# Mutating a minibinder against a dihydroneopterin aldolase/epimerase domain

Our target is a dihydroneopterin aldolase/epimerase domain-containing protein from Pseudomonadota.

Here is its sequence: MTTTSSIELKDIILNTNIGTYGPNDPVPDHHVLDLTLQIDTEKVLIPQDGMEHVFDYDPLIANLKALAQTGHRETQEWLMSQIAHLCAQRPAIQTIEIYLRKFPAHQGTGSVGVRLALDKVDFARLRAQP

And here is our starting minibinder: SEARRRLRRNRRDPRGYRREIRALIQQLEGRLELAQQAYAQAWEQAREASDPEEKRALEERRNQLQARIQALRRAIRRLRAEEQQ

Predicted starting complex, target first:
Amino acid sequence: MTTTSSIELKDIILNTNIGTYGPNDPVPDHHVLDLTLQIDTEKVLIPQDGMEHVFDYDPLIANLKALAQTGHRETQEWLMSQIAHLCAQRPAIQTIEIYLRKFPAHQGTGSVGVRLALDKVDFARLRAQP
Amino acid sequence: SEARRRLRRNRRDPRGYRREIRALIQQLEGRLELAQQAYAQAWEQAREASDPEEKRALEERRNQLQARIQALRRAIRRLRAEEQQ
């Protein structure tokens, strides 16, 4: 058994401009992000109370929202790739799982999304890329 | 914006407040209709364009209009929620 710890961001609304929709197709209002970050257990099982002991996710959320607004993208996968690289800039993050979906989805209902999970090896490889 | 400042000034008059919200919604709905029409034109023109530079310009216009439609829809949704309070 291995002790694990994570930060979970759920239902983060991202104001995006992704894809191309025909005149009669519903344009999504936004995208929704779920982000699970495996982090060092020392950031969750802390030795004493204090913000200096924990993972500060507020700057990450701000950066994610700003990233989403940087113009038009053809695909959700490109934004997802950019999110993965943004997370890789934080050394405390060991693995990531990203679920990104448009809302409303195809035909105006439901949800259509892309999920990416990178384990420690794959995430370390991503972090090492130029 | 000036419209949001007017709404704050009118909170002591609930009937005036709701009339101002409704008027702003109607204004935004008109802008949305125009943006949707422009989007349809840009979408069709970009699809039919054969010159690469012209096609790129039309696609950029289409993408900008898509963002405007999204922003207008978000603003209208926010105001409709405020109207119901």

Every structure and outcome we discuss comes from computation, and none from experiment.

## 1. Tyr39Arg and Trp43Tyr

We begin on the binder's second helix with Tyr39Arg and Trp43Tyr, and the mutant ranks better than the start. Tyr39 rests against target Tyr21 and hydrogen-bonds to its backbone. Arg39 bonds to the target backbone at both Tyr21 and Gly22, and leans on target Val27. Tyr43 keeps tryptophan's contacts with target Gly22 and Pro23 while adding Thr20 and Tyr21. Broader coverage of this loop may outweigh a lost bond from binder Arg74 to the backbone of target Asp29. This mutant becomes the baseline, the design we build on.

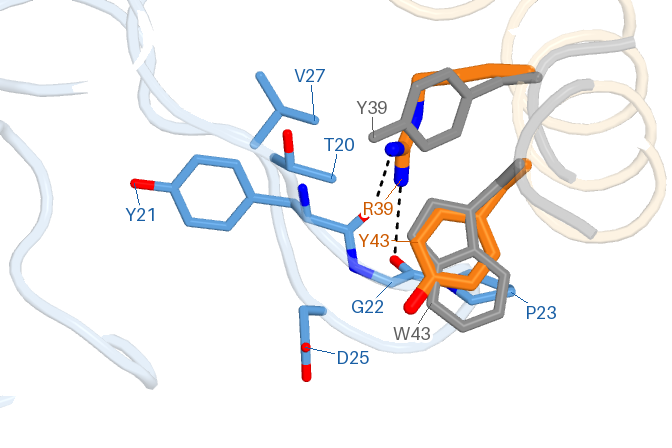
Tyr39Arg and Trp43Tyr, with old side chains gray, new ones orange, and target residues including Thr20 through Pro23 blue. Each close-up shows one of several predicted models, with close polar atoms joined by dashes; a bond that most other predictions lack is treated as absent in the text.

## 2. Ala67Gly and Arg73Met

On helix 3 we make Ala67Gly and Arg73Met, which together score above the baseline. Either residue at 67 only grazes target Asn17. Met73 gives up arginine's salt bridge to target Asp29 and its bond to the backbone of target Val27, and binder Tyr43 slips off target Tyr21. Binder Arg74 does recover its bond to Asp29, but the contacts don't readily explain the gain. We keep both mutations.

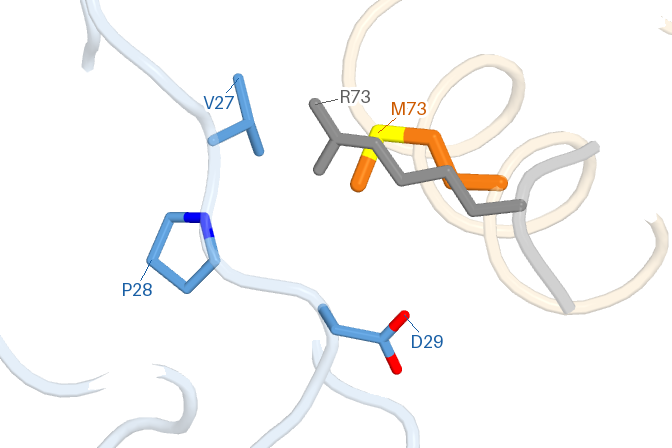
Arg73Met beside target Val27, Pro28 and Asp29.

## 3. Arg39Glu and Asn63Pro

Next come Arg39Glu on helix 2 and Asn63Pro on helix 3. This mutant ranks far worse and cannot be placed reliably on the target. Glutamate cannot donate the hydrogen bonds that Arg39 offers the target backbone. Proline may distort the helix just where Asn63 bonds to target Asn17 and His72. Either could be responsible.

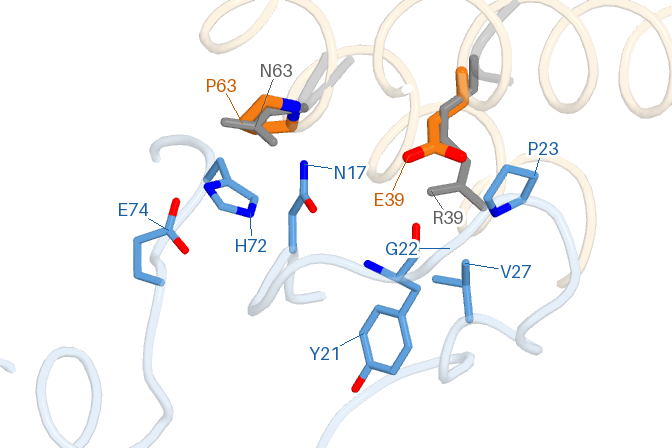
Arg39Glu and Asn63Pro laid onto the baseline pose, near target Asn17, Tyr21, Gly22 and His72.

## 4. Arg39Ile and Gln70Met

With Arg39Ile and Gln70Met, we score far below the baseline, and the binder's placement is uncertain. Gln70, on helix 3, hydrogen-bonds to the target backbone at Thr16 and Pro28 and lies against Val27. Both replacements are hydrophobic, so they probably leave target backbone groups without partners.

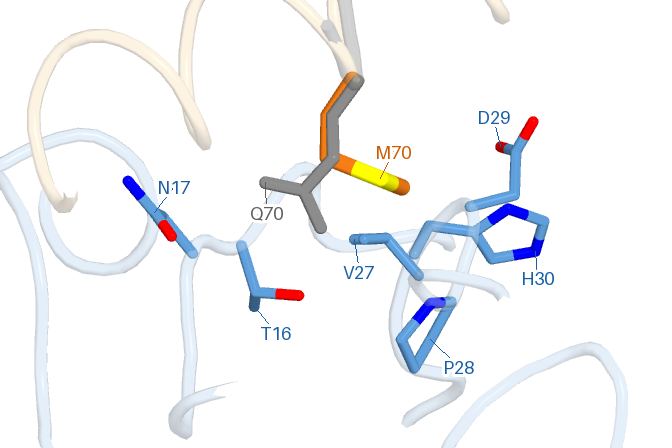
Gln70Met overlaid on the baseline pose, with target Thr16, Val27 and Pro28.

## 5. Arg39Ile and Gly67Tyr

Now pair Arg39Ile with Gly67Tyr. The result ranks far worse, with no dependable model of the complex. Isoleucine cannot reproduce arginine's bonds to target Tyr21 and Gly22, and a tyrosine at 67 may crowd target Asn17. We never see Arg39Ile alone, so we can't assign it the blame.

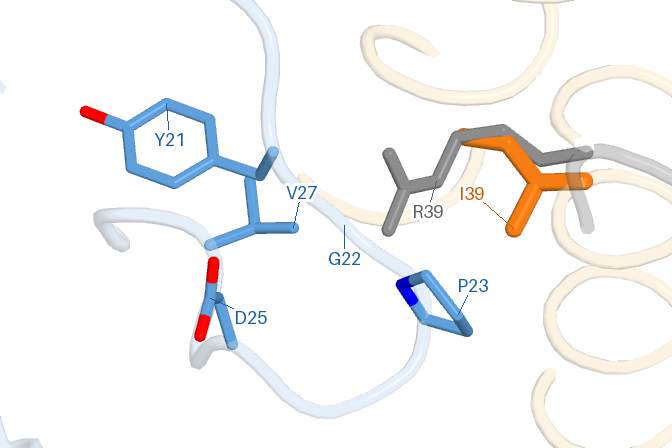
Arg39Ile near target Tyr21, Gly22 and Val27.

## 6. Asn63His and Gln66His

Asn63His and Gln66His put histidines on successive turns of helix 3, and the mutant scores far below the baseline. Asn63 bonds to target His72, while Gln66 bonds to target Asn17 and the backbone of Gly19. We get no trustworthy new pose, but rigid rings plausibly miss the geometry those amides achieve.

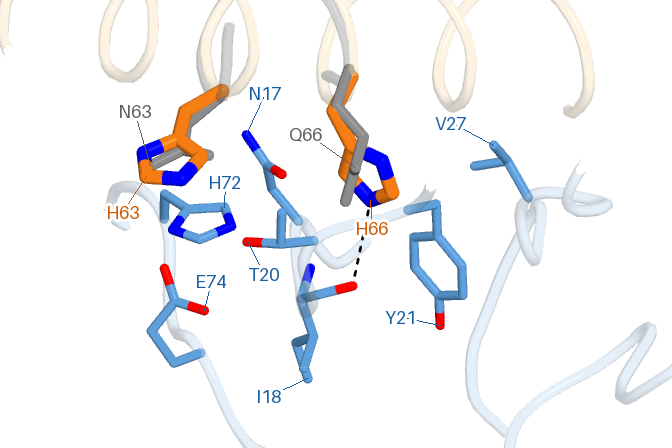
Asn63His and Gln66His with target Asn17, Val27 and His72.

## 7. Gly67Glu and Arg77Met

What about Gly67Glu and Arg77Met, both on helix 3? They rank far worse and leave the pose unresolved. Methionine cannot keep Arg77's salt bridge to target Asp29, and glutamate adds bulk and negative charge near target Asn17. Both may suit this surface poorly.

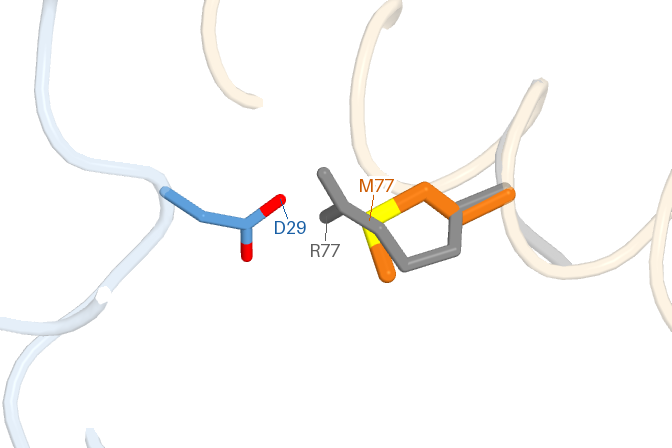
Arg77Met superimposed on the baseline pose beside target Asp29.

## 8. Ala40Ser and Glu44Arg

Back on helix 2, Ala40Ser with Glu44Arg scores far below the baseline, and no convincing pose emerges. Ala40 sits against target Pro23, which Glu44 merely brushes. A hydroxyl may be a poor partner for that nonpolar ring, although such modest contacts hardly explain so large a drop.

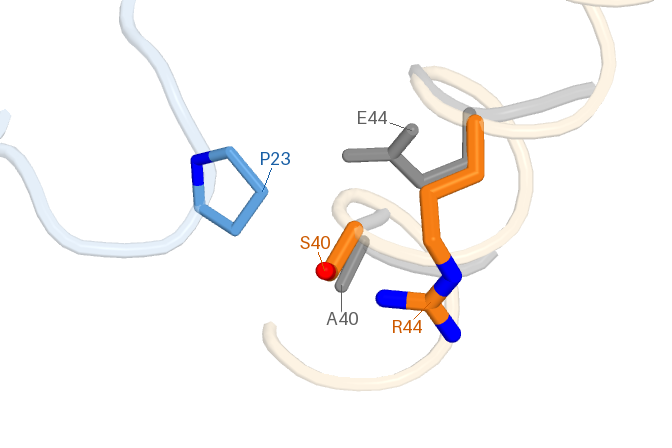
Ala40Ser and Glu44Arg laid onto the baseline pose at target Pro23.

## 9. Arg39Tyr and Gln70Tyr

Here Arg39Tyr restores the original residue, alongside Gln70Tyr. The mutant ranks worse. Tyr39 bonds to the target backbone at Tyr21 but misses Gly22. Tyr70 lies against target Asn17 and Val27 without glutamine's backbone bonds, and binder Gln66 loses touch with Val27. Aromatic packing seems a poor trade for those hydrogen bonds.

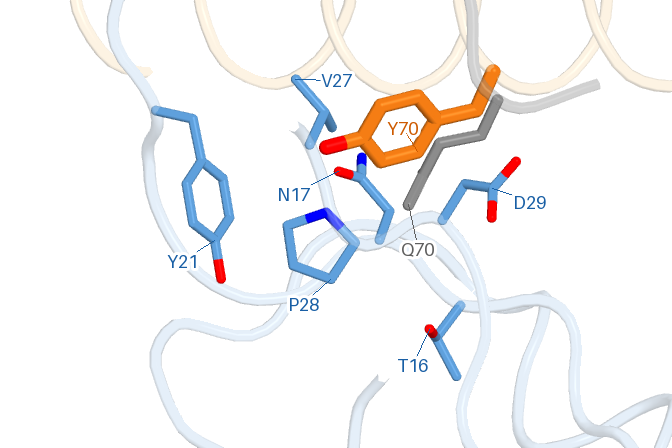
Gln70Tyr among target Thr16, Asn17, Val27 and Pro28.

## 10. Arg62Tyr and Arg77Tyr

When we make Arg62Tyr and Arg77Tyr on helix 3, the design scores far below the baseline and has no reliable placement. Arg62 rests on target Thr20, where a ring may fit less easily. Tyr77 lacks the charge to pair with target Asp29, so again that salt bridge is a suspect.

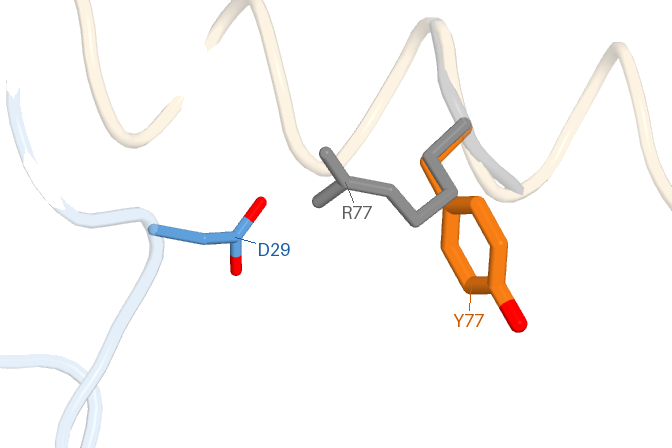
Arg77Tyr overlaid on the baseline pose next to target Asp29.

## 11. Gln66Glu and Met73Trp

Staying on helix 3, we try Gln66Glu and Met73Trp, which rank far worse and leave the pose in doubt. Glutamate has glutamine's shape but lacks its donor group, probably needed at the backbone of target Gly19. Tryptophan may also be too bulky where Met73 skims target Val27 and Asp29.

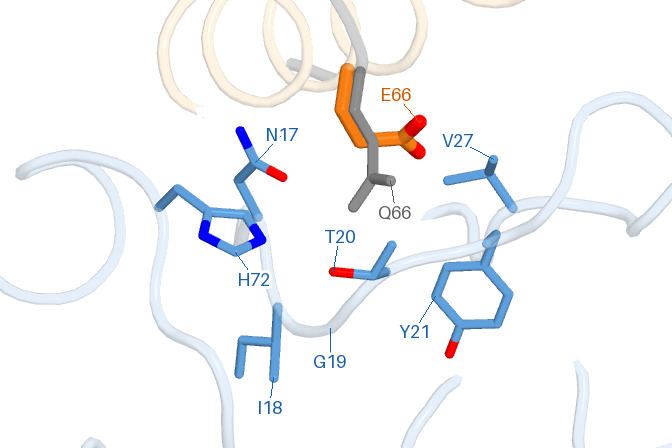
Gln66Glu placed on the baseline pose, with target Asn17, Gly19 and Val27.

## 12. Ala40Ile and Ile69Val

Take Ala40Ile on helix 2 and Ile69Val on helix 3. This pair scores far above the baseline. Ile40 meets target Pro23, as alanine does, but offers more nonpolar surface. Val69 settles against target Val27, whereas Ile69 has no consistent contact.

Notice the neighbors, too: binder Arg39, Tyr43 and Met73 now press against target Val27, Tyr21 and Asp29, respectively. That suggests both helices seat more snugly, though we can't divide the credit. Both mutations enter the baseline.

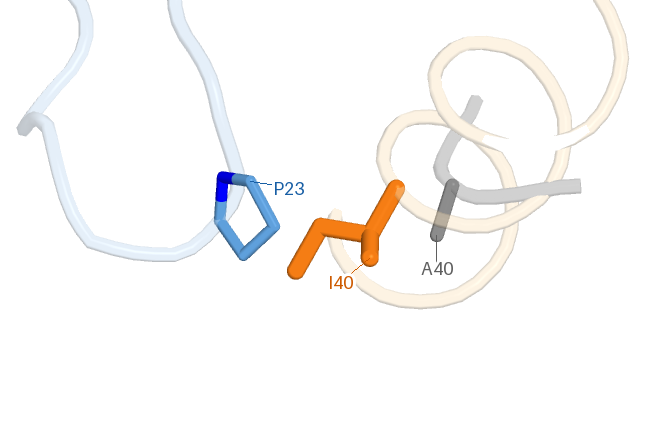
Ala40Ile beside target Pro23.

## 13. Tyr43Asp and Gln66Met

From that baseline, Tyr43Asp and Gln66Met give a mutant that ranks far worse, with no credible pose. Aspartate is short and charged where tyrosine covers target Thr20 through Pro23. Methionine cannot make Gln66's hydrogen bonds, which now also reach the backbone of target Tyr21. Both helices probably lose their purchase on this loop.

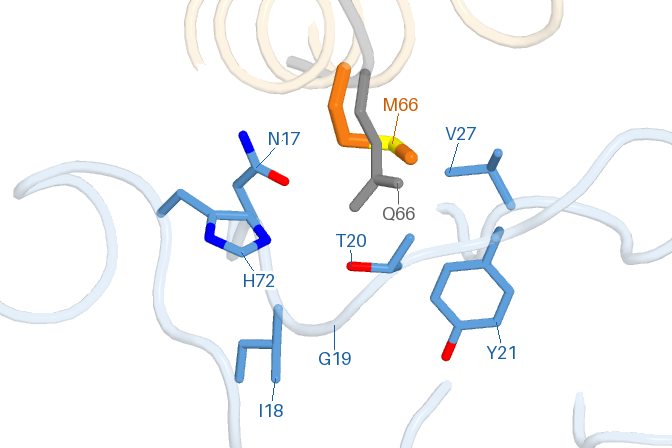
Gln66Met laid onto the baseline pose, near target Asn17, Gly19 and Tyr21.

## 14. Gln70Asn and Met73Tyr

Gln70Asn and Met73Tyr together score far below the baseline. Asn70 keeps the backbone bond to target Thr16 but loses Pro28 and Val27, and binder Arg74 loses its own bond to Thr16. Tyr73 rests on target Asp29, as methionine does. The shorter amide looks unable to span the site, though tyrosine may contribute to the drop.

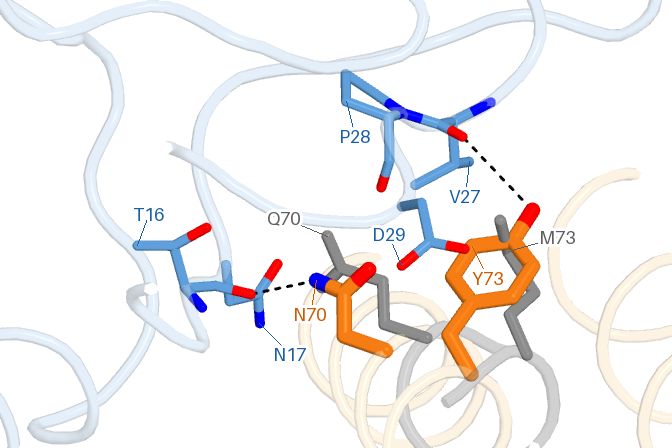
Gln70Asn and Met73Tyr with target Thr16, Val27, Pro28 and Asp29.

## 15. Tyr43Lys and Gln70Ala

With Tyr43Lys and Gln70Ala, the design ranks worse, and it docks differently. Lys43 leaves the target loop around Tyr21 to form a salt bridge with target Asp29. Ala70, lacking glutamine's backbone bonds, now touches Tyr21. The original side chains may therefore help set the binder's orientation.

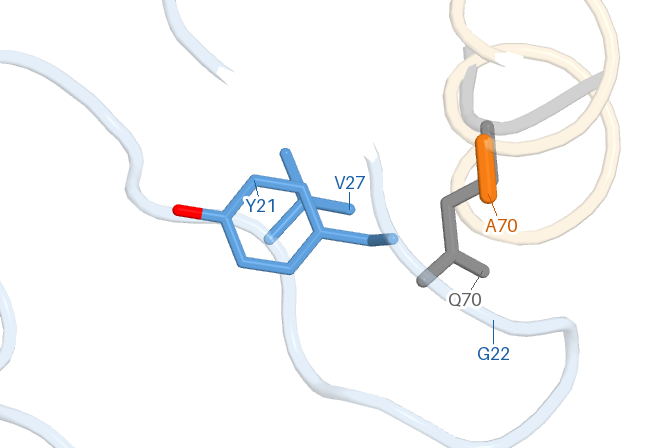
Gln70Ala, with the old binder laid onto the new pose, near target Tyr21, Gly22 and Val27.

## 16. Ile40Asn and Asn63Glu

We turn to Ile40Asn and Asn63Glu, which score far below the baseline. Asn40 still meets target Pro23, but with a polar group. Glu63 keeps its backbone bond to target Asn17 and still touches His72, yet loses the hydrogen bond to that histidine and sits near target Glu74. Binder Arg39 also comes away from target Val27. Charge repulsion and poorer nonpolar packing are both plausible causes.

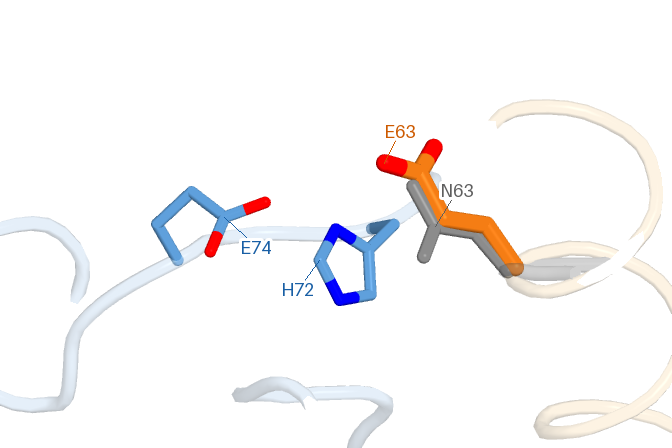
Asn63Glu beside target His72 and Glu74.

## What this target wants from a binder

Our best design is mutant 12, which ranks far better than the start and has a confidently predicted interface. It carries Tyr39Arg, Ala40Ile, Trp43Tyr, Ala67Gly, Ile69Val and Arg73Met.

Here is its sequence: SEARRRLRRNRRDPRGYRREIRALIQQLEGRLELAQQARIQAYEQAREASDPEEKRALEERRNQLQGRVQALMRAIRRLRAEEQQ

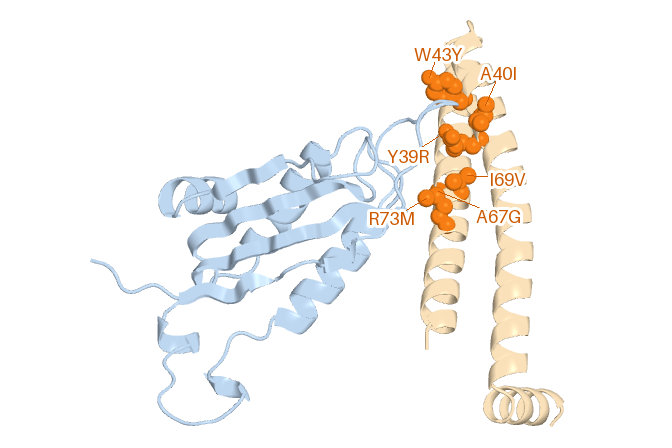
The whole final complex, with the target pale blue, the binder pale orange and side chains that differ from the start as orange spheres.

Remember that our mutations come in pairs, so preferences at single positions are inferences. On helix 2, the predictions favor covering the target loop from Thr20 to Pro23: arginine at 39 to donate to its backbone, a nonpolar isoleucine at 40 against the proline, and tyrosine at 43 lying along it.

On helix 3, they favor amides of the appropriate length. Asn63 engages target Asn17 and His72, while Gln66 and Gln70 reach the target's exposed backbone. Val69 supplies a compact hydrophobic partner for target Val27, and Arg62 rests on target Thr20. Around target Asp29, Met73 provides packing, Arg74 backbone bonding and Arg77 the positive charge.

The predictions disfavor acids at binder positions 39, 43, 63, 66 and 67, polar residues at 40, bulk at 67, and removing the charge at 77. Above all, they favor keeping the amides at 63, 66 and 70, because every mutant that replaces one ranks worse.